Biochemist: Which surface does this minibinder cover on its target, a PqqD family protein from Streptomyces?

The target is MLTPAKRIHHATDAHGTVILDVRSATWLMLGPDVSRIWQAIVTNGTTAGLADELAIPTGRDPHAVKQGIDSLVAQWRQDGVLADPTRTPRRRWWER

The 63-residue starting binder is PLERLLRGDISVRYEDLDGEPADVTVDPESVRLAADGTLSFDARLIDPNGEVRPRRVVLNLNQ

Predicted structure:
Amino acid sequence: MLTPAKRIHHATDAHGTVILDVRSATWLMLGPDVSRIWQAIVTNGTTAGLADELAIPTGRDPHAVKQGIDSLVAQWRQDGVLADPTRTPRRRWWER
Amino acid sequence: PLERLLRGDISVRYEDLDGEPADVTVDPESVRLAADGTLSFDARLIDPNGEVRPRRVVLNLNQ
Repeated sequence: MLTPAKRIHHATDAHGTVILDVRSATWLMLGPDVSRIWQAIVTNGTTAGLADELAIPTGRDPHAVKQGIDSLVAQWRQDGVLADPTRTPRRRWWER
Repeated sequence: PLERLLRGDISVRYEDLDGEPADVTVDPESVRLAADGTLSFDARLIDPNGEVRPRRVVLNLNQ
């Protein structure tokens, strides 16, 4: 189950999602497709089925879209945006 | 922690799945923290063509 880390604040509007890590004063602004990925995580705890939903309207290969989603989720875990049940200390490069 | 945000010491990245990357700049004079915990600032997204899109960011820290 995917969930935002405790220190993460977020808000979504018609333009997308903003994410704040209040400890590092670091913001992420998410474009429309990435915002849908974020909302699926916040609402459902999973990205299941989302690759098809994103790929079909654009005529994209759903497998390629799924790879992009999985890579983004892995990056968010590494950056401390998502909670990591096995918690591995990571360099906080985005804090600069 | 909140002091850095109020000084305008804000680091912002833009992420999109397949879209063009965008640069983001924040107006440090626009950073406000209201008594109810609402943090706001004005930002500008700059696409690769140099077109600027204003974006007001509003986030309630107490939610």

Structural biologist: It covers the target's strands around Trp27 and Met29 and reaches the neighboring helices. Binder Arg13 and Glu15 pair with the target backbone at Trp27, Met29 and Gly31, while binder Leu17 rests against the helices. Every structure and binding effect here is inferred by computation, not observed.

Biochemist: What does L39I do?

Structural biologist: It gives a large predicted gain and becomes the reference, the best design so far, on which new mutants are built and judged. In the binder's fourth strand, either side chain lies against target Trp27. Isoleucine's branching may suit a strand, but the contacts don't explain the gain: binder Ser11 and Val57 actually lose their links to Trp27.

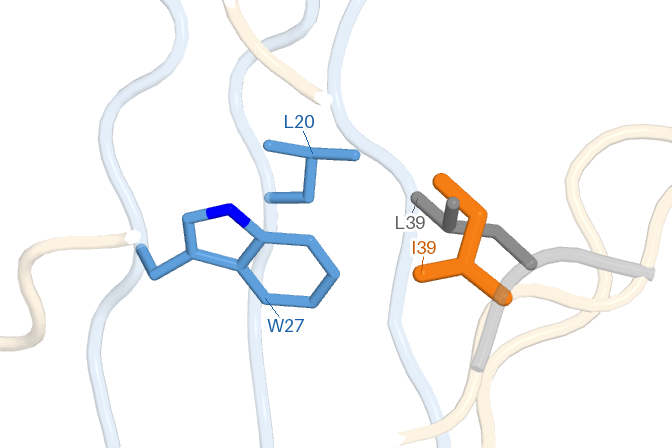
L39I beside target Leu20 and Trp27, with the old side chain gray, the new one orange and target residues blue. In every panel, a dashed line is a polar contact in that particular model; the text follows the consensus of the predictions, so the two can differ.

Biochemist: And P1L/R13K/N60D?

Structural biologist: Predicted affinity is lower, so the reference stands. Binder Leu1 settles against target Val22 and Ala25, Lys13 preserves the backbone pairing, and Asp60, like asparagine, only grazes target His9. Binder Arg4 loses its hydrogen bond to target Ser24, but no single substitution can be blamed.

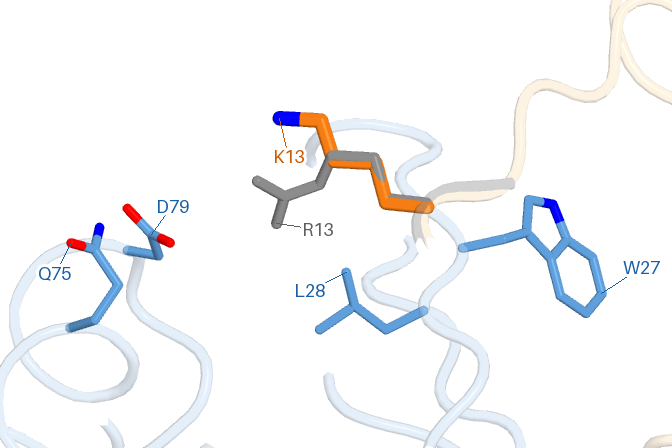
R13K with target Trp27, Leu28, Gln75 and Asp79.

Biochemist: How does V57L fare?

Structural biologist: It is predicted to diminish binding and is dropped. In the binder's fifth strand, leucine keeps valine's contact with target Val18 and reaches Met29, while binder Val24 loses Met29. The longer side chain may displace a neighbor.

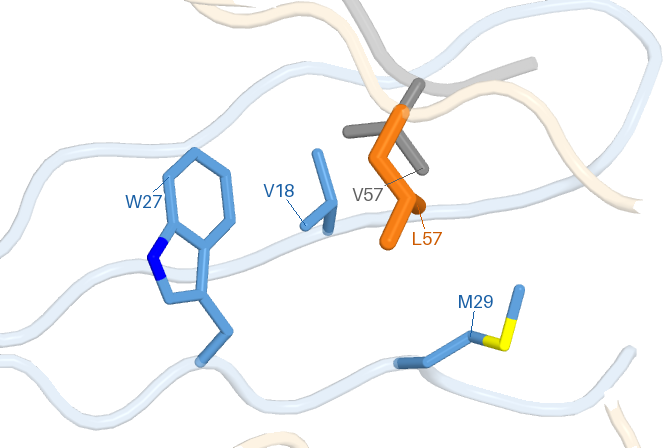
V57L among target Val18, Trp27 and Met29.

Biochemist: What about L5A/R55F/L61E?

Structural biologist: That mutant is a predicted loss and is set aside. Binder Ala5 still meets target Leu20 and Trp27, but Phe55 gives up arginine's contact with target His15, and Glu61 loses the packing and backbone hydrogen bond at target His9. Loosening that edge could be the cost, though the substitutions aren't separated.

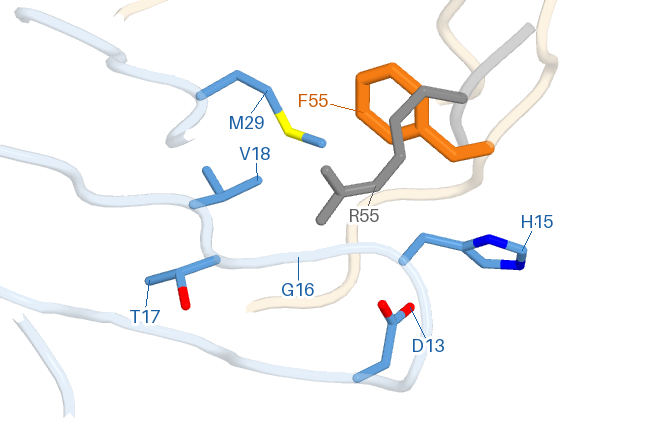
R55F near target Asp13, His15 and Met29.

Biochemist: What happens with E15V?

Structural biologist: The predicted effect is positive, and it joins the reference. This position in the binder's first strand keeps its backbone pairing and its contact with target Leu28, trading a hydrogen bond to Trp76 for contact with Leu30 and Val34. Removing a charge from such nonpolar surroundings probably helps, since charged groups are costly to take out of water.

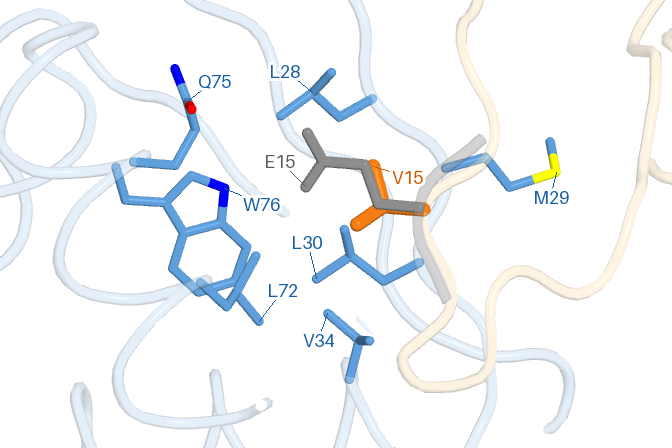
E15V with target Leu28, Leu30, Val34 and Trp76.

Biochemist: And S11M/L17V/F41Y/L45R?

Structural biologist: A large predicted loss, so none is kept. Binder Leu17 reaches target Ile37, Gly68 and Ile69, whereas the shorter valine meets only Asp33 and Val34. Binder Arg45 loses leucine's faint touch on target Met29, Tyr41 stays against target Trp27, and Met11 gains a backbone hydrogen bond there. Retreat from the helices is one plausible cause.

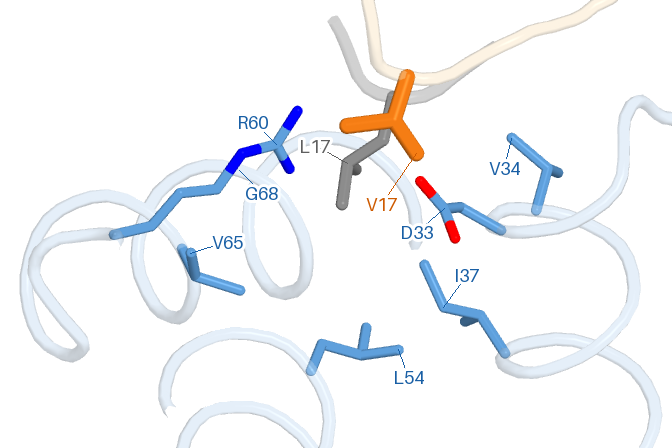
L17V facing target Asp33, Val34, Ile37 and Gly68.

Biochemist: What comes of P1Q/V15L/N49D?

Structural biologist: Predicted affinity is about level, and the reference stays. Binder Leu15 meets the same target residues as valine, suggesting either fits. Among the binder's loops, Gln1 merely brushes target Val22, and position 49 remains off the interface.

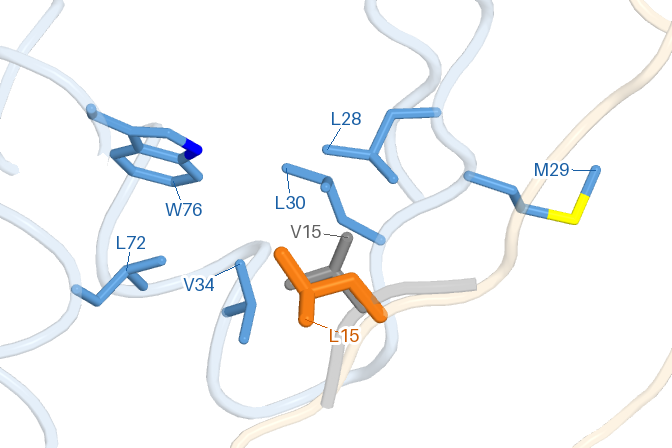
V15L beside target Leu28, Leu30 and Val34.

Biochemist: How about P1N/E20Q/T25V/L45V?

Structural biologist: This mutant is predicted to boost binding, and all four substitutions carry forward. In the binder's fourth strand, Val45 sits against target Met29, which leucine only skims. The other positions have no stable target contact before or after. Closer packing or valine's preference for strands might contribute, but the credit belongs to the set.

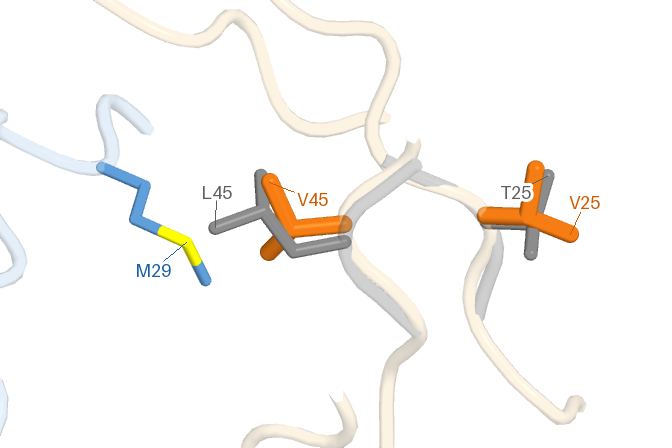
L45V and T25V with target Met29.

Biochemist: What does V15F/L17I/V24L give?

Structural biologist: Predicted affinity is far lower, and the mutant is discarded. Binder Phe15 adds target Leu72, but Ile17 retains only Asp33, losing Ile37, Gly68 and Ile69. Binder Leu24 stays on target Met29, where binder Val57 replaces Val45. Lost reach at position 17 is again a suspect, as is crowding by the larger residues.

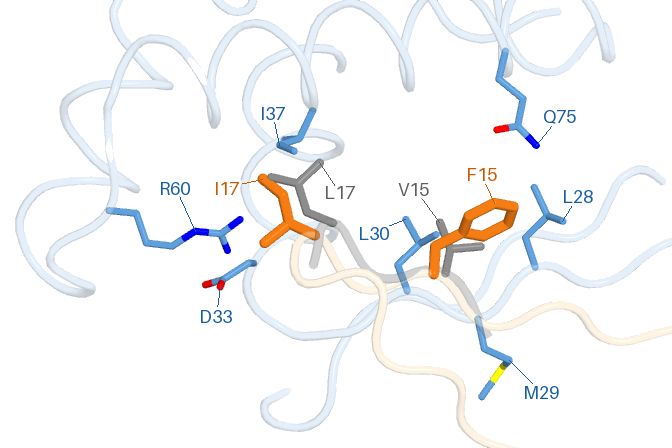
V15F and L17I with target Leu28, Leu30, Asp33 and Ile37.

Biochemist: And F41L alone?

Structural biologist: The predicted effect is strongly negative, so phenylalanine stays. Leucine still touches target Trp27 from the binder's fourth strand, but binder Val12 loses target Met29. New backbone hydrogen bonds from binder Ser11 to target Ala25 and Trp27 don't compensate. The aromatic ring probably fits the tryptophan better and holds nearby residues in place.

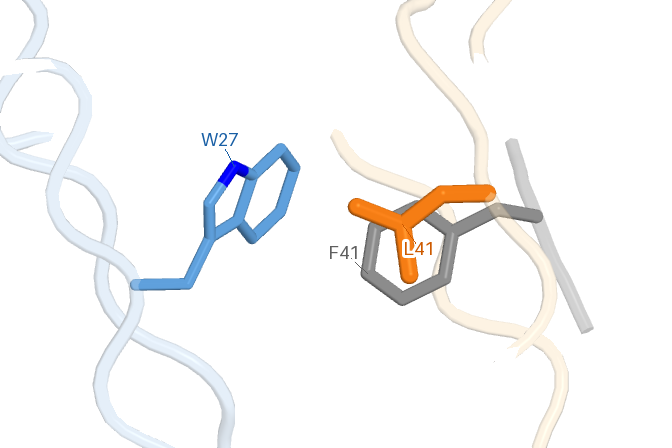
F41L next to target Trp27.

Biochemist: What about L2P/A22P/D47F?

Structural biologist: It brings a predicted gain and becomes the reference. None of these positions, in the binder's helix, a loop and the fourth strand, holds a lasting target contact before or after. Binder Leu5 gains target Val22, and binder Leu59 loses target Ala11, which hardly explains the result. The prolines might stiffen the binder.

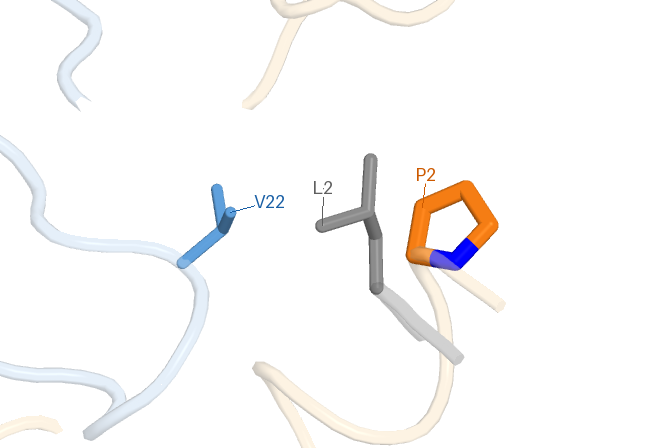
L2P with target Val22.

Biochemist: How does L61T compare?

Structural biologist: There is essentially no predicted change, and it isn't adopted. Near the binder's tail, threonine loses leucine's packing against target His9 but keeps the backbone hydrogen bond, so the large side chain seems dispensable.

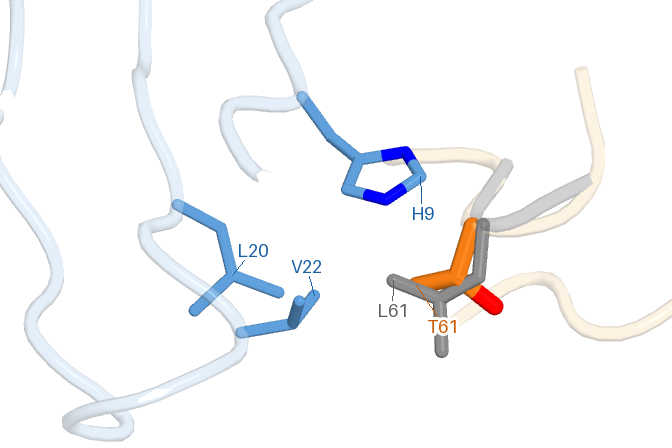
L61T near target His9, Leu20 and Val22.

Biochemist: And V15Q?

Structural biologist: The predicted effect is neutral, leaving valine in place. Glutamine keeps the backbone pairing, gives up target Val34 and restores the hydrogen bond to Trp76. Since it resembles an uncharged glutamate, the earlier predicted gain from E15V probably owes more to removing charge than to valine's shape.

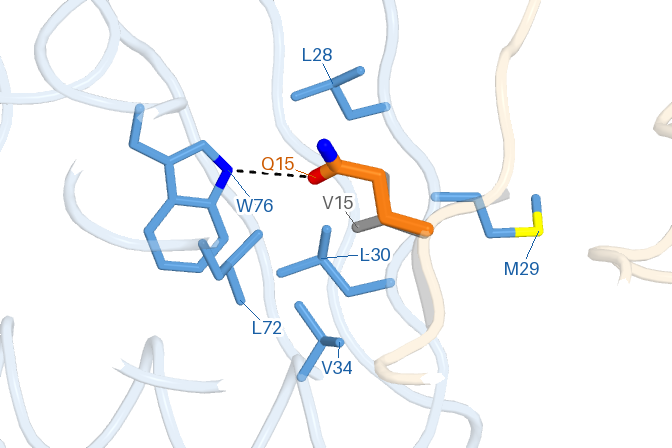
V15Q with target Leu28, Leu30, Val34 and Trp76.

Biochemist: What does F41L do in the present reference?

Structural biologist: It is again predicted to diminish binding, plainly though less severely, and is rejected. Leucine remains on target Trp27, and binder Ser11 gains the same hydrogen bonds, but binder Ile10 loses Trp27 and Val12 loses target Met29. That supports the idea that phenylalanine organizes this cluster.

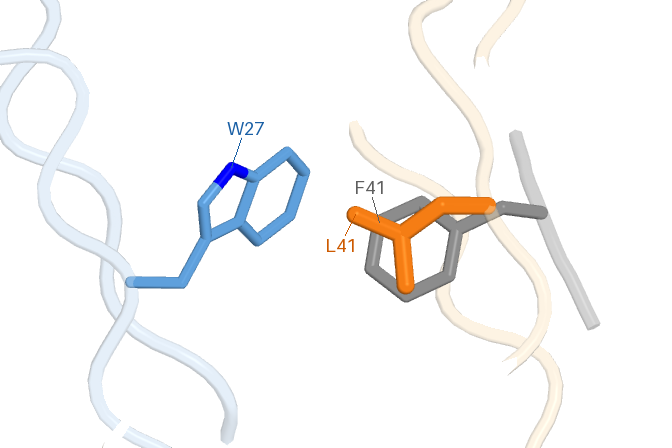
F41L against target Trp27.

Biochemist: What about I10Q/V15F/D16Y/V57E?

Structural biologist: The predicted loss is large, and the reference holds. The mutant cannot be placed reliably on the target, so its contacts are unknown. In the reference, binder Ile10 covers target Trp27, Val57 covers Val18, Val15 lies by Leu28, Leu30 and Val34, and Asp16 is peripheral. Polar replacements at the first two sites, or bulk at the others, could disrupt the fit.

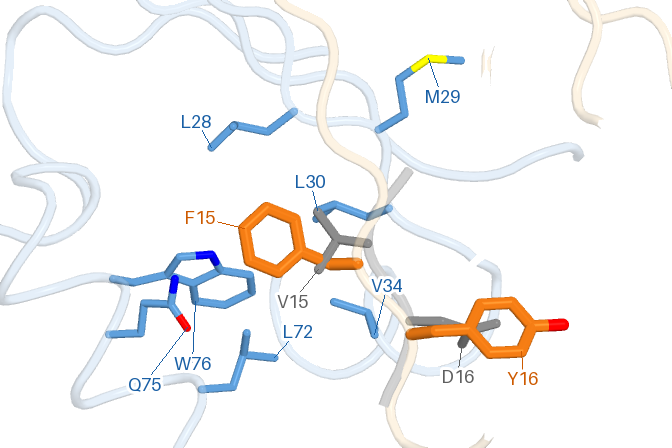
V15F and D16Y with target Leu28, Met29, Leu30 and Val34.

Biochemist: And R55N?

Structural biologist: Predicted affinity is much the same, so arginine remains. In the binder's fifth strand, asparagine keeps target Met29 but loses His15 and the salt bridge to Asp13. Those interactions apparently add little, perhaps because water competes for them.

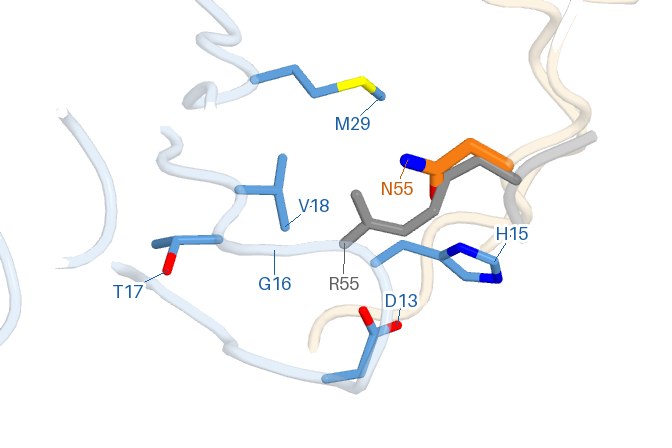
R55N near target Asp13, His15 and Met29.

Biochemist: Which design comes out best overall?

Structural biologist: The one carrying P1N/L2P/E15V/E20Q/A22P/T25V/L39I/L45V/D47F. Its interface is modelled with confidence, and its predicted affinity is far higher than the starting binder's.

Its sequence is NPERLLRGDISVRYVDLDGQPPDVVVDPESVRLAADGTISFDARVIFPNGEVRPRRVVLNLNQ

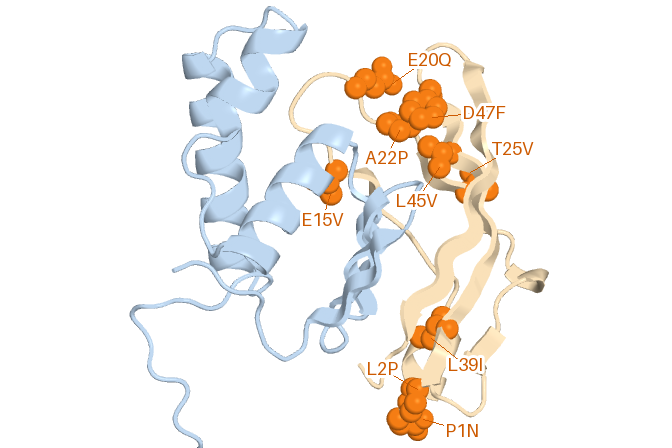
The whole final complex, with the target pale blue, the binder pale orange and side chains that differ from the start as orange spheres.

Biochemist: So what does this target want from a binder?

Structural biologist: The predictions favor backbone pairing through binder positions 13 and 15, surrounded by well-fitted nonpolar side chains. Binder Ile10, Val12, Ile39 and Phe41 gather around target Trp27, with isoleucine at 39 and phenylalanine at 41 each preferred to leucine. Binder Val12, Tyr14, Val24 and Val45 cover target Met29, and valine suits position 57, over target Val18, better than leucine. Position 15 favors an uncharged residue such as valine, leucine or glutamine. Leucine at 17 reaches the target's helices, although its alternatives appear only in combined mutants. Binder positions 55 and 61 tolerate smaller polar residues.

The predictions argue against glutamate at 15 and against trading the ring at 41 for leucine. Less certainly, because other substitutions accompany them, they disfavor phenylalanine at 15, valine or isoleucine at 17, and polar residues at 10 and 57.